Side-chain edits in a minibinder against a Lactococcus helix-turn-helix regulator

The starting design was an 87-residue minibinder that laid its first two helices and their connecting loop against a helix-turn-helix transcriptional regulator from Lactococcus. All structures were computed, and changes in binding reflect how a prediction model rated each interface, not measurements.

Target sequence: MLETHKSRKVNTTYSGMWNKIEKIMQEKNISTYRLSKMTGISKQYFSQMKLKQTENPSFETVCKIADALDVDINVFREK

Starting design: SPELHEEVRRKIFRLVSYALFEVLEPFGVPLEQADRVFRKAMRRVMREMFDRVARMTDGEIPAAIREIKRIIREIKAEDEAEQAAAQ

Co-folded model of the target and the binder:
Amino acid sequence: MLETHKSRKVNTTYSGMWNKIEKIMQEKNISTYRLSKMTGISKQYFSQMKLKQTENPSFETVCKIADALDVDINVFREK
Amino acid sequence: SPELHEEVRRKIFRLVSYALFEVLEPFGVPLEQADRVFRKAMRRVMREMFDRVARMTDGEIPAAIREIKRIIREIKAEDEAEQAAAQ
Repeated sequence: MLETHKSRKVNTTYSGMWNKIEKIMQEKNISTYRLSKMTGISKQYFSQMKLKQTENPSFETVCKIADALDVDINVFREK
Repeated sequence: SPELHEEVRRKIFRLVSYALFEVLEPFGVPLEQADRVFRKAMRRVMREMFDRVARMTDGEIPAAIREIKRIIREIKAEDEAEQAAAQ
């Protein structure tokens, strides 16, 4: 059996998460400062998420962000 | 076009949101003040820098961020004076 696969981890449950976070922030007028203060997550982590270096964040991290944005965690799941 | 306007607004949102973080974090600004400053900064940058952001290249982003930080510092100072006068 021969399968060719790129080394990217694109089959994560939460890929593309920064785009979803940013859309919700814009809809609810939530600044990065407020998000960071409510979650305890650093600005550096969000910057790395934006660059897709953290495409599959931990479940705990996703829960903290969902709580701060007041949305169901399922908005972040892959379909 | 409405699509271009929304695209530029999203760029401004990103720049203002991160610039706000950098200006306010060293002071530990309370969330209520940060939200007021954010709202005012969005209005002012949309009014004064819309065309600039719409036309700028990636290489010009650092200069735009410096100007947005200057605006945020001005708004923060104005807000603090306004709150003090209301006491």

On the binder's first helix, Phe13 rested against target Met25 and Gln26, Arg14 formed a salt bridge with target Glu22, and Ser17 hydrogen-bonded to target Thr32. Binder Leu24, Leu31 and Ala34 gathered around target Tyr33, while Asp35 and Phe38 extended the interface along the second helix. Each design was made from the baseline, the best design up to that point. Edits always refer to the binder.

Design 1 combined F13L, F21N and E22H in the first helix. Phe13 had contacted target Met25 and Gln26, Phe21 had covered target Thr32, Tyr33, Ser36 and Lys43, and binder Glu22 had paired with that lysine. The result was expected to be a much weaker binder. It could not be placed reliably, perhaps because two aromatic surfaces and a charge pair were removed together.

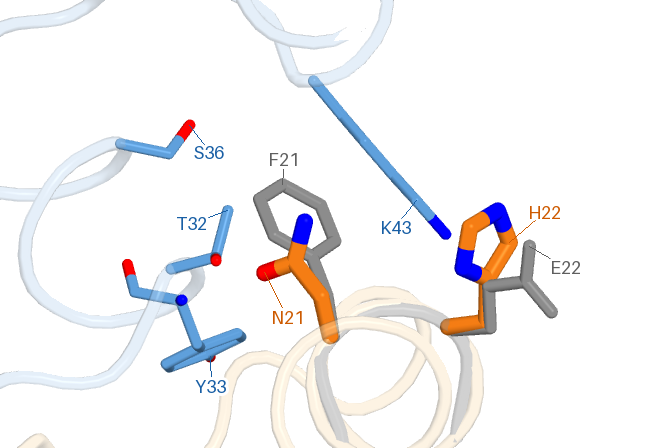
F21N and E22H overlaid on the baseline pose near target Tyr33 and Lys43, with old side chains gray, new ones orange and target residues blue. These views use one predicted model apiece and draw its polar contacts as dashes; the discussion ignores those that don't recur across predictions.

Design 2 carried L24I, D35S and F38Y. Leu24 had touched target Tyr33, Asp35 had formed a salt bridge with target Arg34, and Phe38 had met target Asn29 and Ser31. Much weaker binding was predicted, with no dependable arrangement of the chains. Serine cannot supply aspartate's charge, which may have contributed.

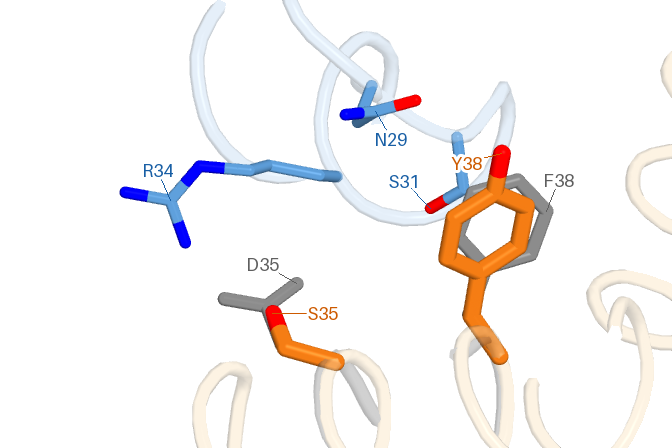
F38Y and D35S overlaid on the baseline pose beside target Asn29, Ser31 and Arg34.

Design 3 introduced S17N and F21D, replacing the serine bonded to target Thr32 and the ring spanning target Thr32, Tyr33, Ser36 and Lys43. It was expected to be a stronger binder and became the baseline. Asn17 kept the hydrogen bonds and added contact with target Ser31 and Thr32, Asp21 lay against target Lys43, and binder Phe38 reached target Ile30. Binder Tyr18 and Glu22 lost their contacts with that lysine. Asparagine's longer reach and an acid near a positive charge plausibly helped, although neither edit was tested alone.

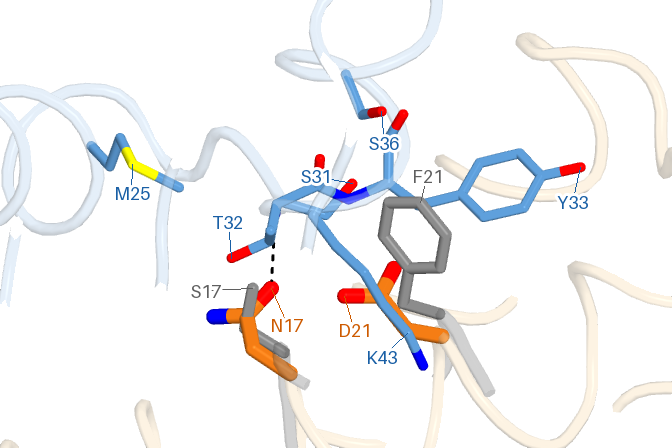
F21D and S17N with target Ser31, Thr32, Tyr33 and Lys43.

Design 4 made the edits E6N, F13Y and F38N. Glu6 had grazed target Gln26, Phe13 had met target Met25 and Gln26, and Phe38 had covered the target loop from Asn29 to Ser31. A much weaker binder was expected, and its position was uncertain. Adding a hydroxyl at position 13 or removing the ring at 38 may have disrupted nonpolar contact.

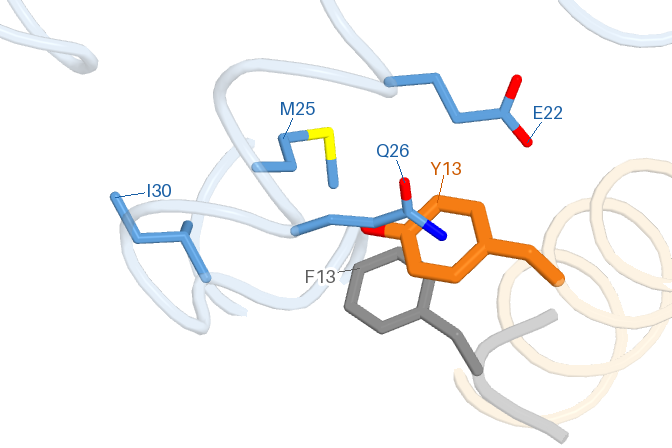
F13Y among target Glu22, Met25, Gln26 and Ile30.

In design 5, N17Q, D21S and F38H altered the partners of target Thr32, Lys43 and the Asn29 to Ser31 loop, respectively. Predicted binding was far weaker, and no trustworthy complex emerged. Glutamine's extra carbon could have misplaced its amide, while the other edits removed a charge and made a ring more polar.

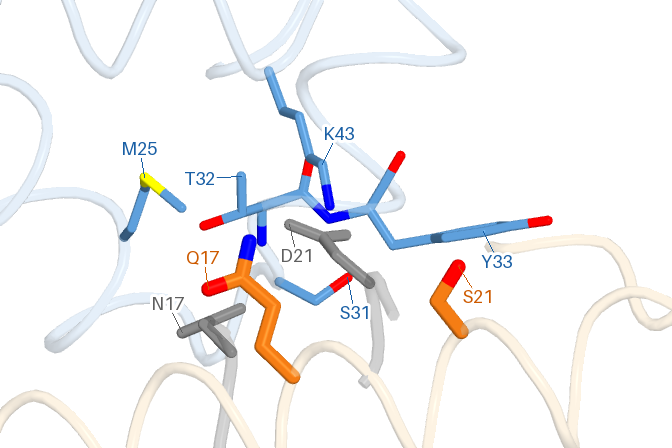
N17Q and D21S overlaid on the baseline pose near target Thr32 and Lys43.

Design 6 combined E6P, R10F and D35E. Arg10 and, marginally, Glu6 had touched target Gln26, while Asp35 had paired with target Arg34. It was expected to bind much more weakly. Phe10 contacted target Glu22, Lys23 and Gln26, and Glu35 retained the salt bridge, but binder Leu31 lost target Tyr33. Proline may have strained the first helix, or the longer acid shifted the second.

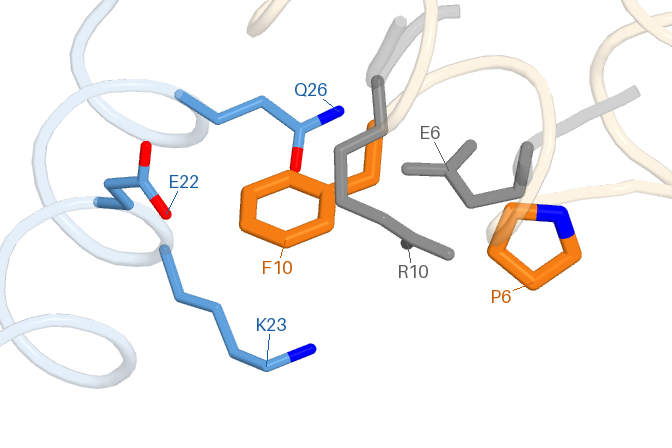
R10F and E6P with target Glu22, Lys23 and Gln26.

Design 7 paired L24F, at a contact with target Tyr33, with R39E, at a second-helix position lacking a steady partner. The prediction was for a weaker binder. Phe24 still met the tyrosine and Glu39 brushed target Asn29, but binder Asn17 fitted less closely against target Thr32. The bulkier ring may have nudged the first helix.

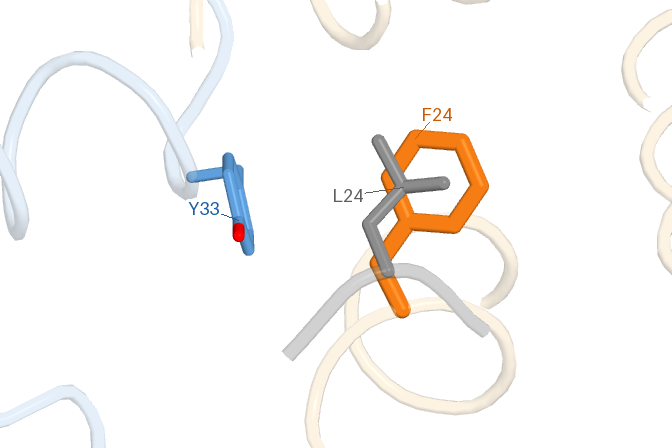
L24F beside target Tyr33.

Design 8 contained R14S, R39N and T57E. Of the old residues, only Arg14 had a steady partner, target Glu22. This design was expected to be a weaker binder. Ser14 hydrogen-bonded to target Glu22 and Lys50, and Asn39 to target Asn29, while binder Arg10 lost target Gln26. The new bonds apparently did not repay the loss of that contact and the salt bridge.

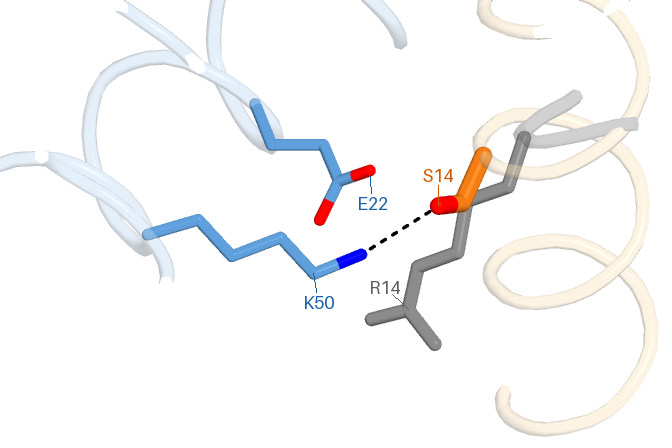
R14S with target Glu22 and Lys50.

Design 9 joined F13N, at the contact with target Met25 and Gln26, to L24I, beside target Tyr33. Expected binding fell sharply, and the binder's placement was unresolved. A small amide probably suited methionine poorly, and isoleucine's branching near the backbone may also have hurt.

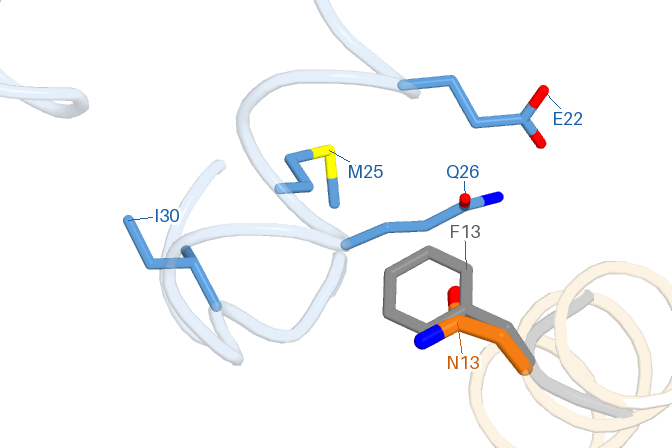
F13N overlaid on the baseline pose near target Met25 and Gln26.

Design 10 carried R10K, F13L and E25K. Arg10 and Phe13 had shared target Gln26, with Phe13 also meeting target Met25, and Glu25 had skimmed target Tyr33 and Lys37. A far weaker binder was predicted, without a reliable pose. Leucine offers less surface than phenylalanine, and Lys25 may have repelled the target lysine.

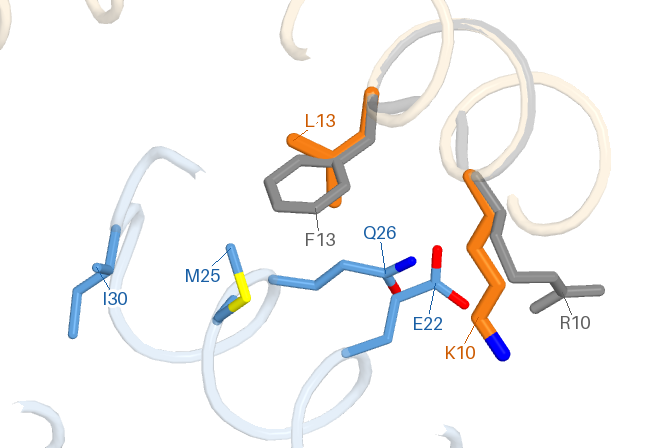
F13L and R10K overlaid on the baseline pose near target Met25 and Gln26.

In design 11, R10K and R14D replaced the arginines contacting target Gln26 and Glu22, respectively. It was expected to be a much weaker binder. No convincing complex was obtained, but Asp14 would plausibly have turned attraction to the target glutamate into repulsion.

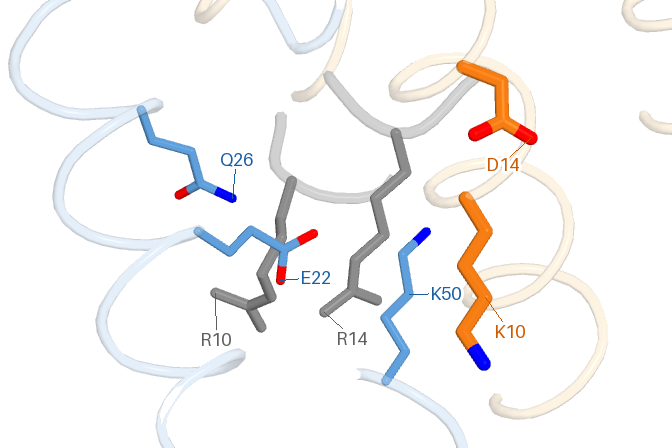
R14D and R10K overlaid on the baseline pose near target Glu22, Gln26 and Lys50.

Design 12 made F13I, at the contact with target Met25 and Gln26, and D21K, facing target Lys43. Modelled binding was much weaker. The binder adopted a different pose, with Lys21 touching target Cys63 and pairing with target Asp67, and Ile13 just reaching target Asn74. Opposed lysines and the missing ring may have disfavored the original site.

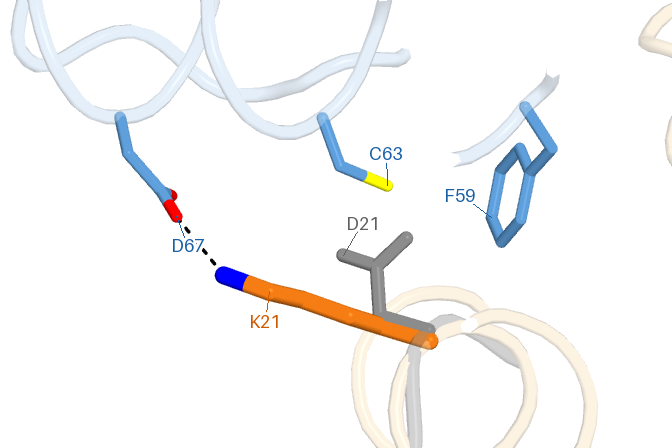
D21K near target Phe59, Cys63 and Asp67, with the old binder overlaid on the new pose.

Design 13 combined N17S, G28M and F38L. Asn17 had bonded to target Thr32, loop residue Gly28 had grazed target Tyr33, and Phe38 had covered target Asn29 to Ser31. A much weaker binder was expected, with no settled placement. Because serine had made the hydrogen bonds in the starting design, the other edits seemed likelier causes of the uncertain pose.

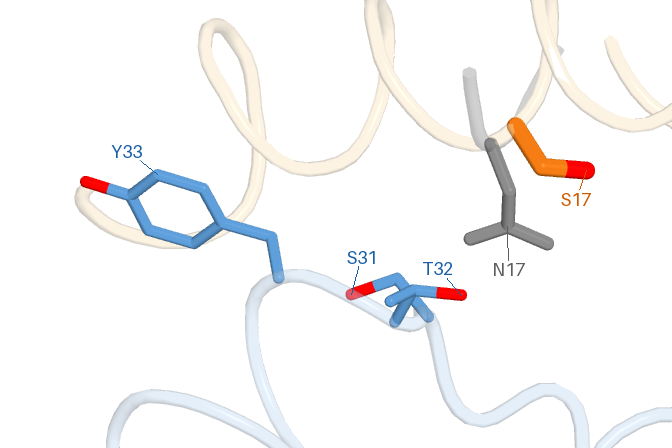
N17S overlaid on the baseline pose beside target Ser31, Thr32 and Tyr33.

Design 14 introduced R14D, E22L and F27K. Arg14 had paired with target Glu22, whereas binder Glu22 and Phe27 had no persistent contacts. Binding was predicted to be far weaker, and the complex was poorly defined. As in design 11, an acid facing an acid was a likely contributor.

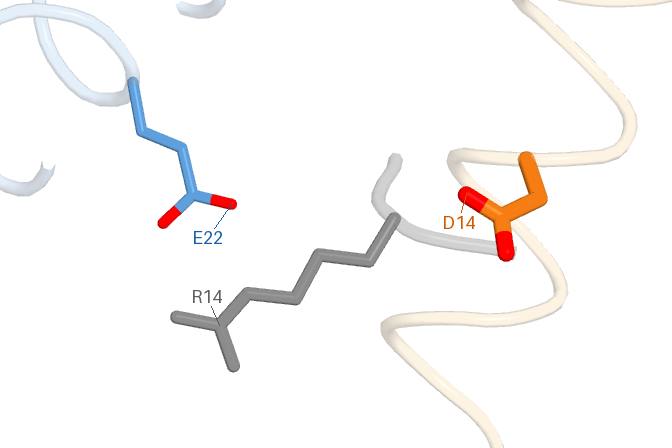
R14D overlaid on the baseline pose beside target Glu22.

In design 15, R14H and A34E changed the partners of target Glu22 and Tyr33, respectively. This was expected to be a much weaker binder. His14 exchanged the salt bridge for a hydrogen bond, and Glu34 bonded to target Ser31 while still meeting the tyrosine. Binder Asn17 and Phe38 lost close contact with target Thr32 and Ile30, respectively, suggesting that glutamate crowded a space suited to alanine.

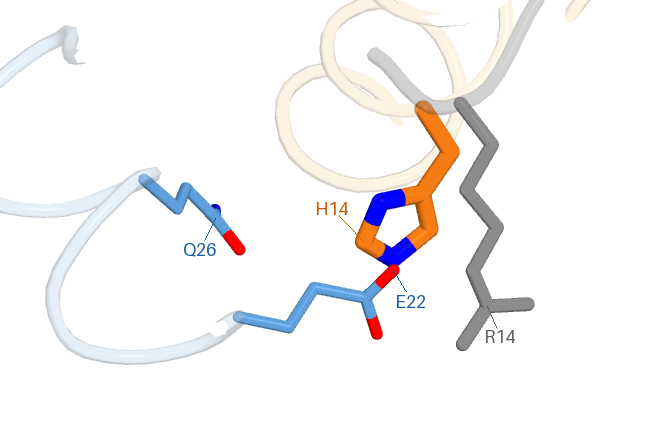
R14H with target Glu22 and Gln26.

Design 16 carried E6R, F13L and E25Y. Phe13 had rested on target Met25 and Gln26, while Glu6 had only skirted target Gln26, and Glu25 target Tyr33 and Lys37. Far weaker binding was expected, and the pose was unreliable. The recurrence of this result with F13L implicated the lost ring without isolating it.

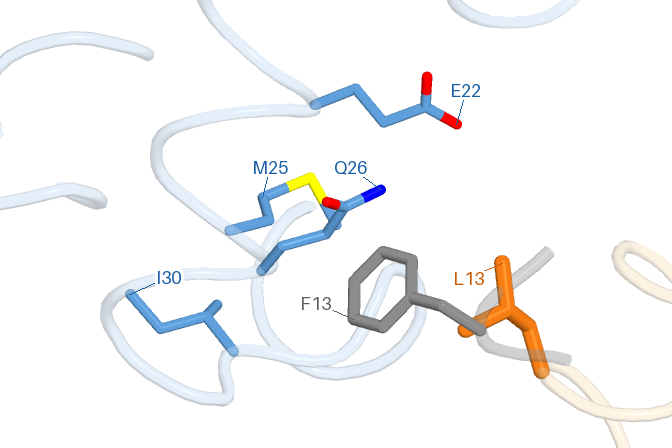
F13L overlaid on the baseline pose near target Met25, Gln26 and Ile30.

Design 17 placed E25Q, F27Q and G28N where the first helix entered the loop. Glu25 had lightly touched target Tyr33 and Lys37, Gly28 had grazed that tyrosine, and Phe27 had no steady partner. Expected to be a stronger binder, it became the baseline. Asn28 hydrogen-bonded to target Lys37, Gln25 brushed target Tyr33 and Lys43, and Gln27 made no lasting contact. The new bond offered a plausible explanation, although any of the three edits could have contributed.

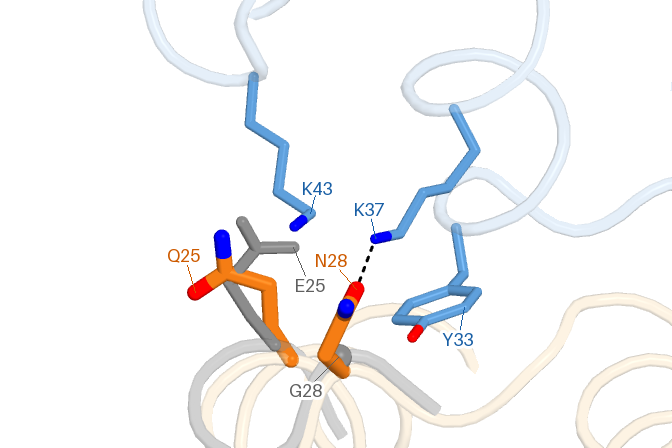
E25Q and G28N with target Tyr33, Lys37 and Lys43.

Design 18 combined R10P, R14V and N28T. Arg10 had contacted target Gln26, Arg14 had paired with target Glu22 near the positive target Lys50, and Asn28 had bonded to target Lys37. The prediction was for a much weaker binder. Pro10 only grazed target Gln26, Val14 skimmed target Glu22 and Leu51, and Thr28 had no steady partner. Binder Arg39 gained contact with target Asn29, but binder Asp21 lost a hydrogen bond to the backbone of target Tyr33. Lost polar interactions and a proline within a helix probably contributed.

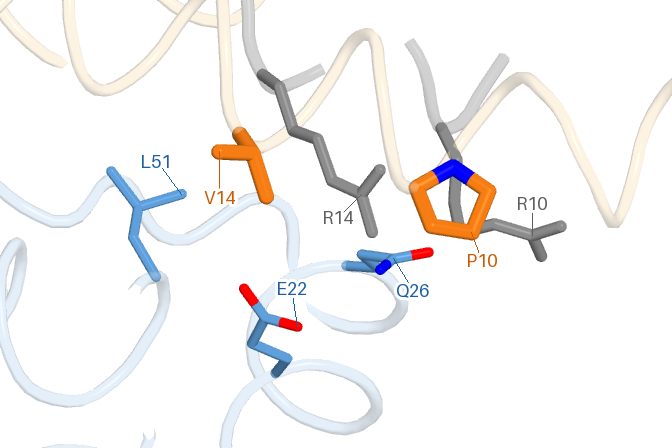
R14V and R10P with target Glu22, Gln26 and Leu51.

Design 17 was the best overall, carrying S17N, F21D, E25Q, F27Q and G28N. Its interface was modelled with confidence, and it was expected to be a much stronger binder than the starting design.

Final design: SPELHEEVRRKIFRLVNYALDEVLQPQNVPLEQADRVFRKAMRRVMREMFDRVARMTDGEIPAAIREIKRIIREIKAEDEAEQAAAQ

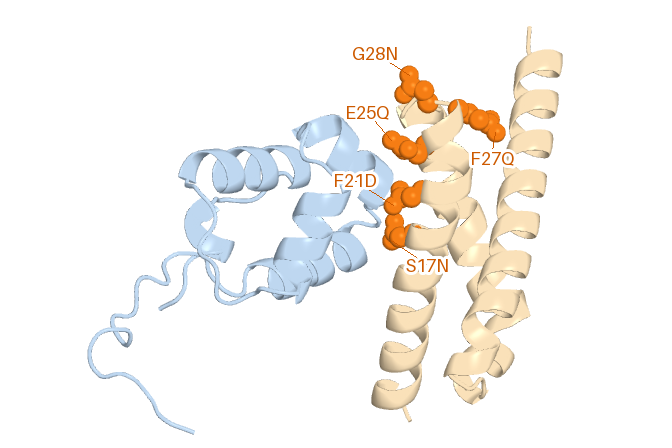
The final complex, with the target pale blue, the binder pale orange and side chains differing from the start as orange spheres.

The predictions favored a polar center on the binder: Asn17 bonded to target Thr32, and Asp21 bonded to target Thr32 and the Tyr33 backbone while lying against target Lys43. They favored phenylalanines on either side, at position 13 against target Met25 and Gln26 and at 38 against target Asn29 to Ser31. Binder Leu24, Leu31 and the small Ala34 supplied a nonpolar seat for target Tyr33, which also bonded to the backbone of binder Val29. Binder Arg10, Arg14, Asn28 and Asp35 complemented target Gln26, Glu22, Lys37 and Arg34, respectively.

Although edits were always assessed in groups, the predictions disfavored designs that replaced Phe13, Phe38, Arg10 or Arg14, enlarged the side chain at 24 or 34, set an acid against target Glu22 or a lysine against target Lys43, or put proline in the first helix.